Student: The target is the pyruvate dehydrogenase E2 component (dihydrolipoamide acetyltransferase) from Phyllobacterium: MHQLGAIEMGEKAGAPVVFLHGFGGTAASWHPVQTTISEKHTTIAFDLPGHGASLDYSDAVTARHFAQAVIDDIGGRNIQKVHLVGHSMGGATAALIAAFAPEKVSSLTLLAPGGFGPDINGRLLQHYADAREYDDLKMALEGMFGWRHPVPEDMIRRDAELHRKPGQIERLDAILVRMMKDGLQGTIPKEFLEAFTMPVTVAWGRLDNVLPLYQSEGLPSSFAVHRFDGAGHMLIEEIPDEVISLILATVGAG

The starting nanobody, numbered sequentially, is: QVKLQESGGGLVQPGGSLRLSCASSVPISRFLVLGWYRQAPGKQRELVAGIMSSGATVYADSVKGRFTISRDDAKNTVFLQMNSLTTEDTAVYYCNAHRFNFFGDDQYWGQGTQVTVSS

Computed backbone of the complex, before any changes:
């Protein structure tokens, strides 16, 4: 099987820290976080199927397919255990890996993860997926941010370049169609999360306009749950220092 | 296309035992979670026990220590061993399987099997 696109940093002993981006992202989305974490850990940020360098990896369009692709890639590298960090769609993917293969997961950091409740702002995601011009893309991204940080100019340019890559918008549309049924996302019943034994941290922005804050409620008491005033959905860009601190604490507990 | 078939229900005295079985028409290794739910007359359906593909289990508080969920992947079957039964365990018991694609709904239900606990 072909390897997923990836950005690797650091050469340290111990379990690597693996980063999984959200809808419309790439491995490069993690750069400000990955560079700091790589000072102490081996890190791998993947391009999930249908994104970036993994655009033609497979026909995969669901988080379960993404989870299997990551498991296969890690196995192909002879890596036995990893720390997982997932944002949004990548959070749903990370949670599924921990559910299917808990023996491979040393710790789990979930940033505004998908699948923790039925509500999802499909209209905003569709607007983002279809944006072809700078101004439309900027407007869609602004809808995903809170008040802690403006949308970075280089993020808008990077996403515009991504959307110009032949086939990229079509794959985003295919994923989005499969992501929802009747305007709702699929969910994991929260009582099954009680079976997770690895350290788990969940973070949410209180102004999240993509996945509403209430989805952070009702989680196992063993999970460390953090809710950030002023932050929206795009935690990596909005609160990178806080994200780094949460990752290091969670990795240290595993 | 996925079919779940329950069996093993019936009438039993308080303090007795029953073993429920749920046979799947497809390999059960393909599901993230398999479980048993129950519904008593006039009540909402509730989770009784679940088993994840990892082997990890969850139980409702009302059945902990009395019920045991297990799976046999070679036989594509999930079991619920029910001990120390009381009249409050009387319900229709449903087998449930979830693939959990998170962004799609792949949930399947059996038709149910009646369990009646009475003297």
């Amino acid at each position: 099987m072909h390897q997923l696109g990836a950005i690797e940093m650091g050469e340290k002993a111990g379990a690597p820290v693996v980063f999984l981006h959200g809808f419309g992202g790439t491995a490069a989305s993690w750069h400000p976080v990955q560079t700091t974490i790589s000072e102490k850990h081996t890190t791998i940020a993947f391009d999930l199927p249908g994104h970036g360098a993994s655009l033609d990896y497979s026909d995969a369009v669901t988080a379960r397919h993404f989870a299997q692709a990551v498991i296969d890639d890690i196995g192909g590298r002879n890596i036995q255990k990893v720390h997982l960090v997932g944002h949004s769609m990548g959070g749903a993917t990370a949670a599924l890996i921990a559910a299917f293969a808990p023996e491979k997961v040393s710790s789990l950091t979930l940033l505004a993860p998908g699948g923790f409740g039925p509500d999802i702002n499909g209209r905003l995601l569709q607007h983002y997926a279809d944006a072809r011009e700078y101004d439309d893309l900027k407007m869609a991204l602004e809808g995903m941010f809170g008040w802690r940080h403006p949308v970075p100019e280089d993020m808008i340019r990077r996403d515009a370049e991504l959307h110009r890559k032949p086939g990229q918008i079509e794959r985003l549309d295919a994923i989005l169609v499969r992501m929802m049924k009747d305007g709702l996302q699929g969910t994991i019943p929260k009582e099954f999360l009680e079976a997770f034994t690895m350290p788990v941290t969940v973070a949410w922005g209180r102004l999240d306009n993509v996945l509403p804050l209430y989805q952070s409620e009702g989680l196992p008491s063993s999970f460390a749950v953090h809710r950030f005033d002023g932050a929206g959905h795009m935690l990596i860009e909005e609160i990178p220092d806080e994200v780094i601190s949460l990752i290091l604490a969670t990795v240290g507990a595993g | 296309q996925v079919k779940l078939q329950e069996s093993g229900g019936g009438l039993v005295q308080p303090g007795g035992s029953l073993r429920l079985s749920c046979a799947s028409s497809v390999p059960i290794s393909r599901f993230l979670v398999l479980g048993w739910y129950r519904q008593a007359p006039g009540k909402q359906r509730e989770l009784v026990a679940g088993i994840m593909s990892s082997g990890a289990t969850v139980y409702a508080d009302s059945v902990k220590g009395r019920f045991t969920i297990s799976r046999d992947d070679a036989k594509n079957t999930v079991f619920l061993q029910m001990n120390s039964l009381t009249t409050e365990d009387t319900a229709v018991y449903y087998c449930n399987a979830h693939r959990f694609n998170f962004f799609g709904d792949d949930q399947y239900w059996g038709q149910g099997t009646q369990v009646t606990v009475s003297s």

Tutor: All structures and outcomes here are computed predictions, so real binding may differ.

Student: The first candidate puts glycine in place of Phe102 and threonine in place of Gly104, in CDR3. Phe102 packs against target residues including Ala63, Ala92 and Leu96, while Gly104 grazes target Gly186. Is this an upgrade?

Tutor: Yes, a predicted upgrade, and it becomes the incumbent. Both new residues touch lightly, but binder Asn101 gains backbone hydrogen bonds with target Ala63 and Arg64. Glycine may let the loop settle differently, though either mutation could contribute.

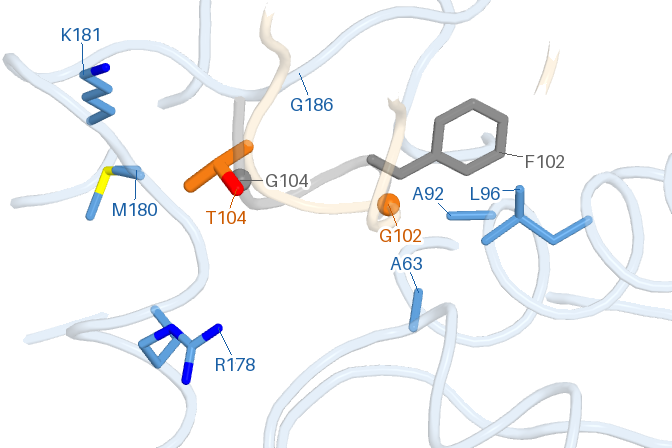
Gly102 and Thr104 near target Ala63, Leu96 and Gly186, with old side chains gray, new ones orange and target residues blue. Only one of the repeated predictions is pictured each time, with dashes for its possible hydrogen bonds; the text counts only contacts that most of the models share.

Student: Characterise proline in place of CDR2's Ser54, which touches target Pro102, with glycine in place of Asn101, which meets target Thr62, Ala63 and Arg64.

Tutor: Unfavourable: predicted binding suffers. Pro54 keeps its contact, but Gly101 trades two backbone bonds for one to target Thr62. Consecutive glycines may leave CDR3 too loose.

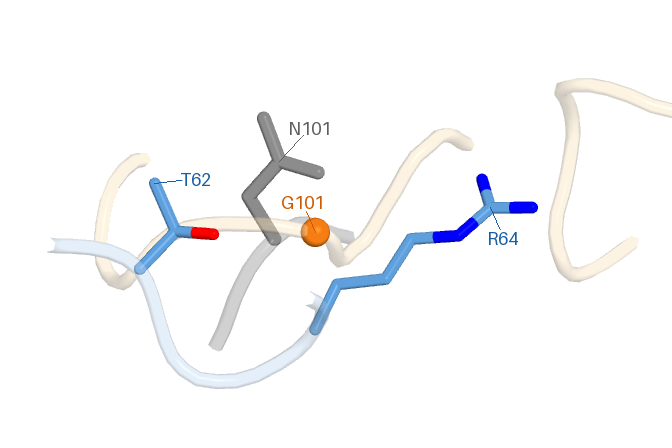
Gly101 with target Thr62 and Arg64.

Student: Binder Phe103 fills a pocket including target Phe66, Met89, Ile175 and Met179, while Thr104 brushes target Lys181. Is binding worse with methionine in place of Phe103 and proline in place of Thr104?

Tutor: No, it is modelled as equivalent, so the incumbent stays. Met103 retains only target Arg178, but Pro104 packs against target Met180, Lys181, Leu184 and Gln185, perhaps compensating.

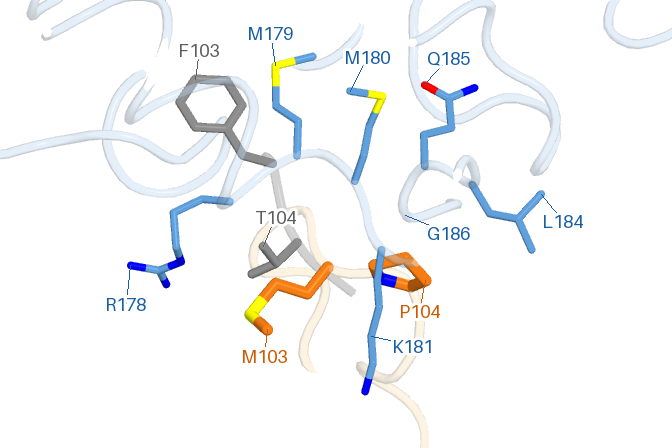
Met103 and Pro104 near target Arg178 and Lys181, with the old binder overlaid on the new pose.

Student: What affinity change is expected from isoleucine in place of CDR1's Val33, which touches target Phe192, and tyrosine in place of the backbone-bonded Asn101?

Tutor: None to speak of, so neither is kept. Ile33 additionally reaches target Pro189, while Tyr101 rests on target Arg64 without the backbone bonds. Gain and loss may cancel.

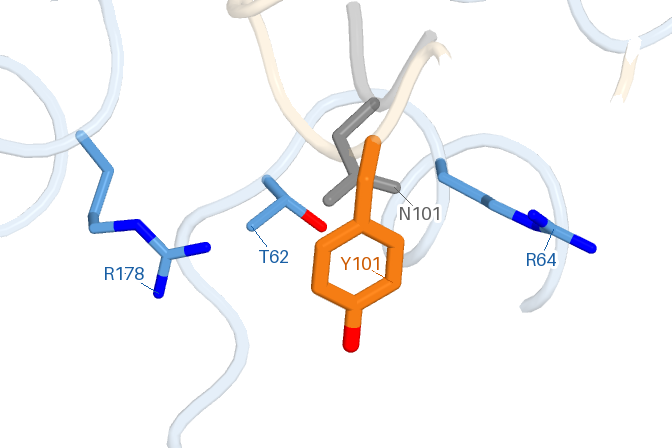
Tyr101 with target Thr62, Arg64 and Arg178.

Student: Is glycine in place of Thr104, with serine in place of Asp105, an upgrade? Thr104 skims target Gly186, and Asp105 leans on it.

Tutor: No, a predicted sideways move, leaving the incumbent unchanged. Gly104 only grazes the target, Ser105 finds no lasting partner, and binder Phe103 loses target Val61 and Thr62. These losses don't explain the tie.

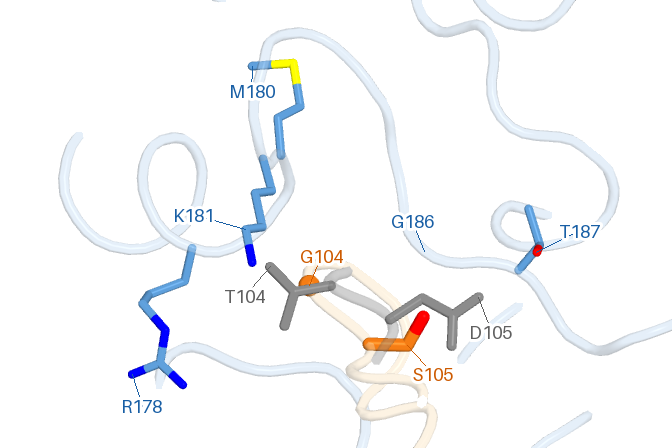
Gly104 and Ser105 near target Lys181, Gly186 and Thr187.

Student: Characterise aspartate in place of CDR3's His98, which rests on target Pro189, with glycine in place of the lightly touching Thr104.

Tutor: Unfavourable: modelled binding suffers. Neither new residue holds a contact. Losing the ring against proline may hurt, as may a looser loop.

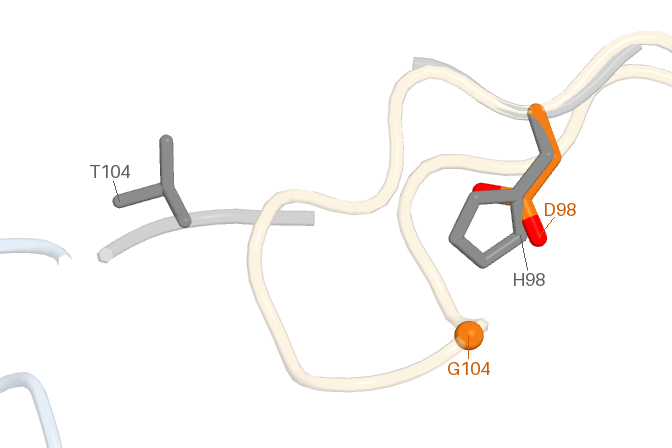
Asp98 and Gly104, with the old binder overlaid on the new pose.

Student: Binder Gly50 in CDR2 grazes target Phe192, as Thr104 does target Arg178. Is binding worse with tryptophan in place of Gly50 and glutamine in place of Thr104?

Tutor: Yes, it is predicted to be far worse. The nanobody cannot be placed reliably, so crowding by tryptophan is only a guess.

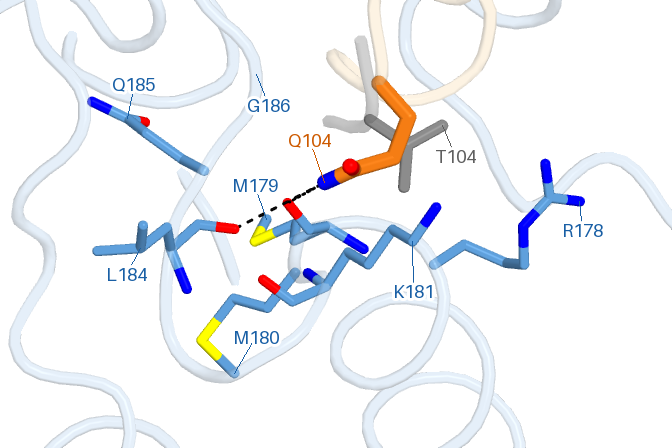
Gln104 with target Arg178, Lys181 and Gln185.

Student: What affinity change is expected from serine in place of Asp105 alone, where it lies against target Gly186?

Tutor: A large increase, making this the incumbent. Ser105 keeps that contact, and both it and binder His98 hydrogen-bond to target Thr187's backbone. The small hydroxyl seems to fit well. The same mutation brings no gain alongside Gly104, suggesting that Thr104 helps position it.

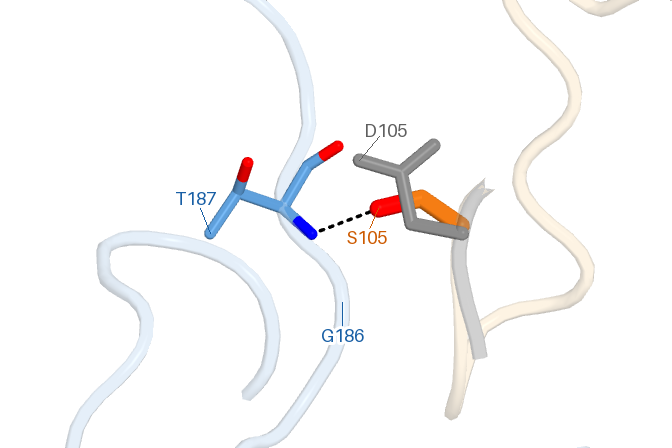
Ser105 with target Gly186 and Thr187.

Student: Is histidine in place of CDR1's Phe31, with aspartate in place of CDR2's Ser53, an upgrade? Both old residues touch target Phe100, Phe31 only faintly.

Tutor: No, a large predicted downgrade. His31 loses touch, while Asp53 stays against that ring. A charge beside a hydrophobic surface may be costly, but the mutations aren't separated.

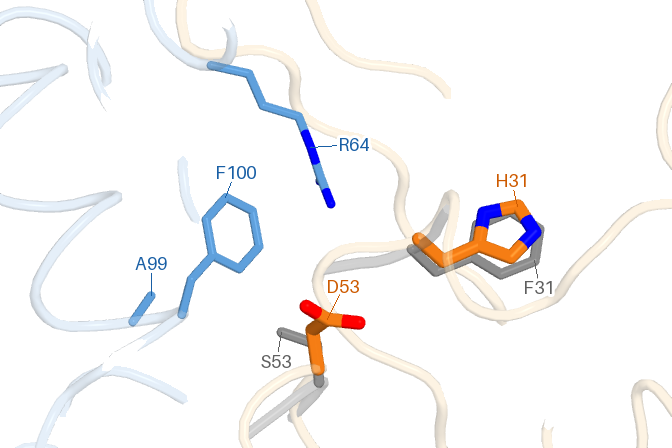
His31 and Asp53 with target Arg64, Ala99 and Phe100.

Student: Characterise phenylalanine in place of CDR1's Leu32, which contacts target Phe100 and Ile188, with aspartate in place of Asn101, bonded to target Ala63 and Arg64.

Tutor: Favourable: predicted binding improves, and both carry forward. Phe32 adds target Leu96, Ala99 and Pro189, while Asp101 preserves the backbone bonds. The ring plausibly covers this hydrophobic patch better, though aspartate may also help near the target's arginines.

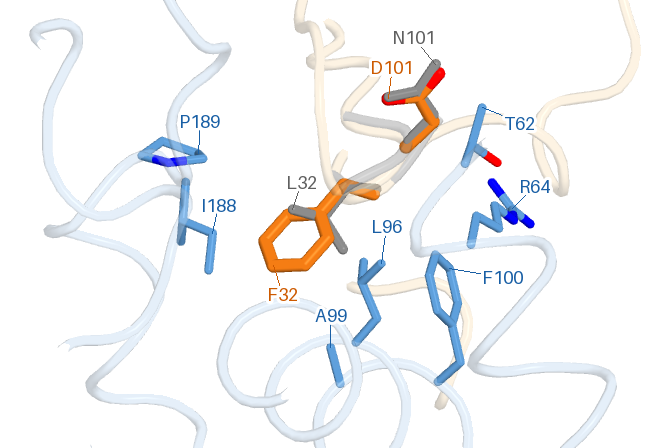
Phe32 and Asp101 with target Arg64, Leu96, Ala99 and Pro189.

Student: Is binding worse with serine in place of both Phe31, which skims target Phe100, and the pocket-filling Phe103?

Tutor: Yes, far worse in the prediction. Ser103 keeps its backbone bond to target Gly186 but packs only against target Met179. Emptying the pocket is a likely cause, although losing Phe31 may matter too.

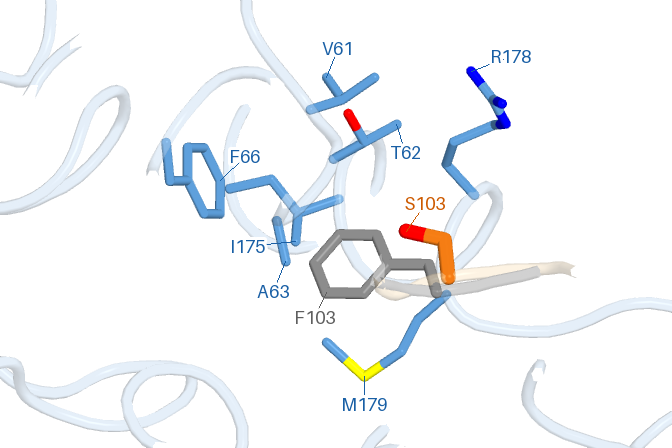
Ser103 with target Phe66, Ile175 and Met179.

Student: In CDR2, Met52 touches target Ala99, Ser54 target Pro102, and Val58 target Phe192, Glu194 and Ala195. What affinity change is expected with leucine, glycine and threonine in their respective places?

Tutor: An increase, and all three join the incumbent. Leu52 adds target Ala195 and Phe196, Gly54 forms a backbone bond with target Ala99, and Thr58 keeps valine's partners. Together they probably seat CDR2 more snugly.

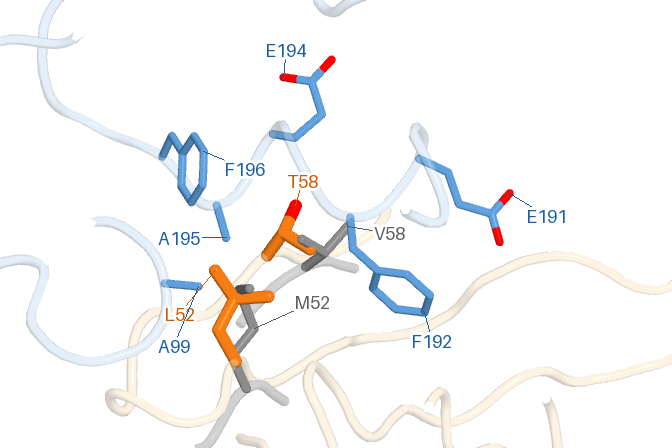
Leu52 and Thr58 with target Ala99, Phe192, Ala195 and Phe196.

Student: In CDR1, Ser29's backbone bonds to target Arg64, and Phe32 covers the patch around target Leu96. Is lysine in place of Ser29, with arginine in place of Phe32, an upgrade?

Tutor: No, a steep predicted downgrade, with no dependable arrangement of the complex. Arginine may suit that greasy patch poorly, and target Arg64 may repel lysine.

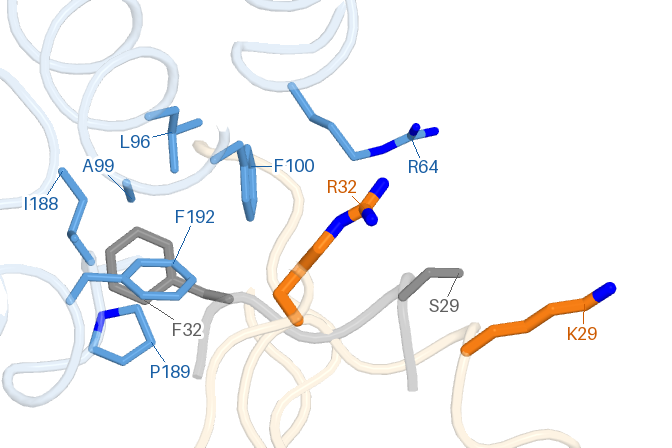
Lys29 and Arg32 with target Arg64, Leu96 and Ile188.

Student: Characterise asparagine in place of Asp101, now salt-bridged to target Arg178, with phenylalanine in place of Gly102, which brushes target Ala63, Ala92 and Leu96.

Tutor: Very unfavourable: computed binding suffers greatly. Phe102 packs against target Met89, Ala92 and Met179, but Asn101 lacks the salt bridge and backbone bonds, and binder Phe103 loses its bond to target Gly186. The added ring seems to disturb its neighbours.

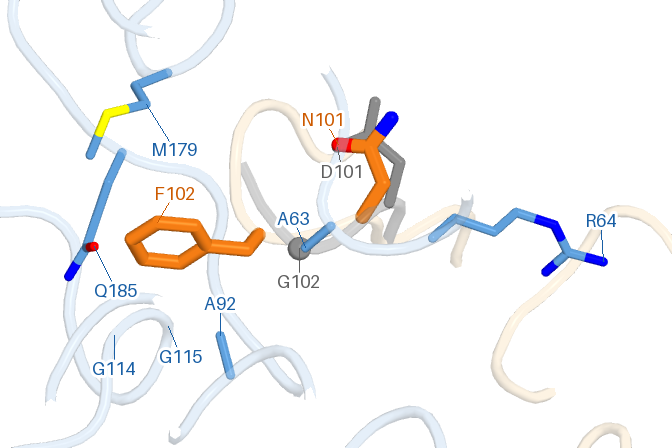
Asn101 and Phe102 with target Ala63, Arg64, Ala92 and Met179.

Student: CDR2's Thr57 grazes target Ala195, and the binder's own Phe100, in CDR3, nestles against target Leu96, Gly115 and Gly186 through Ile188. Is binding worse with lysine in place of Thr57 and leucine in place of Phe100?

Tutor: Yes, it is modelled as much worse. Lys57 remains peripheral, while Leu100 shifts to target Arg64 and Phe100. The abandoned site probably needs a broad ring.

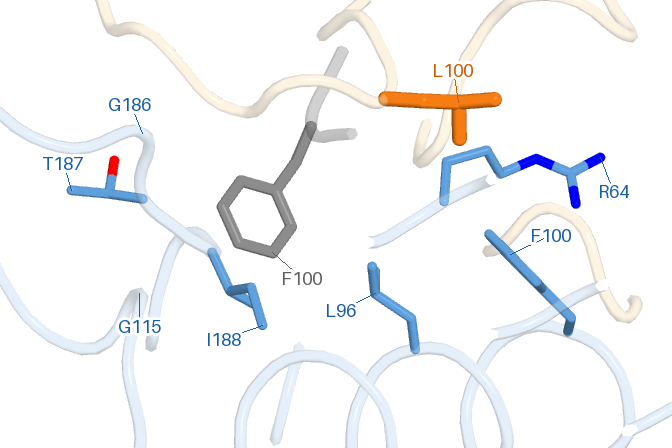
Binder Leu100 with target Arg64, Leu96, Phe100 and Ile188.

Student: What affinity change is expected from tryptophan in place of that same binder Phe100, with glycine in place of Ser53, which touches target Phe100?

Tutor: An increase, giving a new incumbent. Trp100 keeps the old ring's partners, adds target Ala92 and Ala95, and hydrogen-bonds to target Gly186's backbone. Gly53 makes little contact. A larger ring with a hydrogen-bond donor plausibly helps, though glycine's share is unknown.

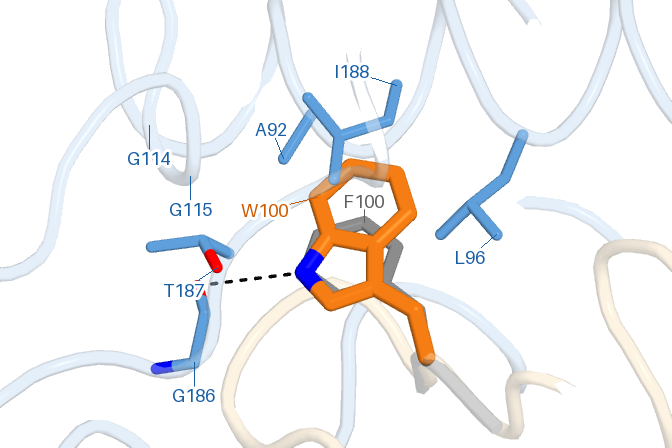
Trp100 with target Ala92, Leu96, Gly186 and Ile188.

Student: Is aspartate in place of CDR1's Gly35, with asparagine in place of Thr104, an upgrade? Gly35 just reaches target Phe192, and Thr104 skims target Arg178.

Tutor: No, a predicted downgrade. Asn104 bonds to target Arg178's backbone, but Asp35 presses on target Phe192, and framework Tyr37 and Leu47 lose packing against target Phe192 and Glu191, respectively. Charge and bulk may be unwelcome beside that ring.

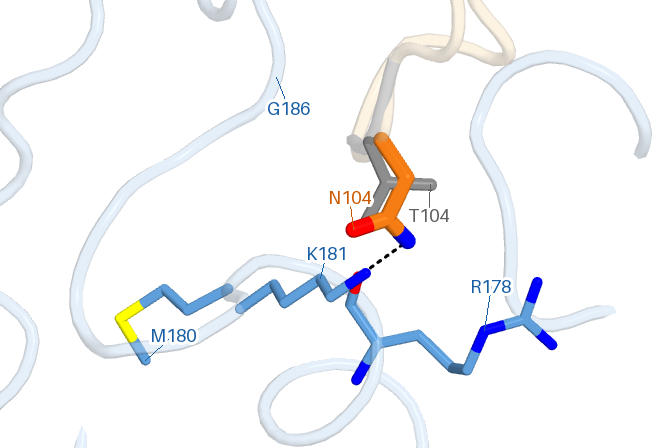
Asn104 with target Arg178, Met180, Lys181 and Gly186.

Student: Which candidate is best overall?

Tutor: The incumbent, predicted to bind far better than the start, carries Phe32, Leu52, Gly53, Gly54, Thr58, Trp100, Asp101, Gly102, Thr104 and Ser105: QVKLQESGGGLVQPGGSLRLSCASSVPISRFFVLGWYRQAPGKQRELVAGILGGGATTYADSVKGRFTISRDDAKNTVFLQMNSLTTEDTAVYYCNAHRWDGFTSDQYWGQGTQVTVSS

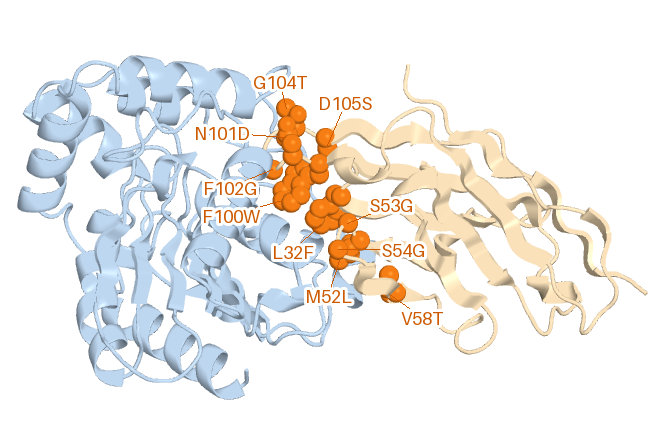
The final complex, with the target pale blue, the binder pale orange and side chains that differ from the start as orange spheres.

Student: What does this target want from a binder?

Tutor: The predictions favour aromatic anchors on hydrophobic surfaces: Phe32 against target Leu96 and Pro189, Trp100 against target Ala92 and Ile188, and Phe103 among target Phe66, Met89 and Met179. They also favour a CDR3 that hydrogen-bonds to the target's backbone, with Asp101, a small Gly102, and Ser105 supported by Thr104. In CDR2, they prefer hydrophobic Leu52 combined with Gly54 and Thr58.

The warnings are less certain because they come from combined mutations. The predictions disfavour charge at binder positions 32, 35, 53 and 98, bulk at 50 and 102, and replacing the anchoring rings with leucine at 100 or serine at 103.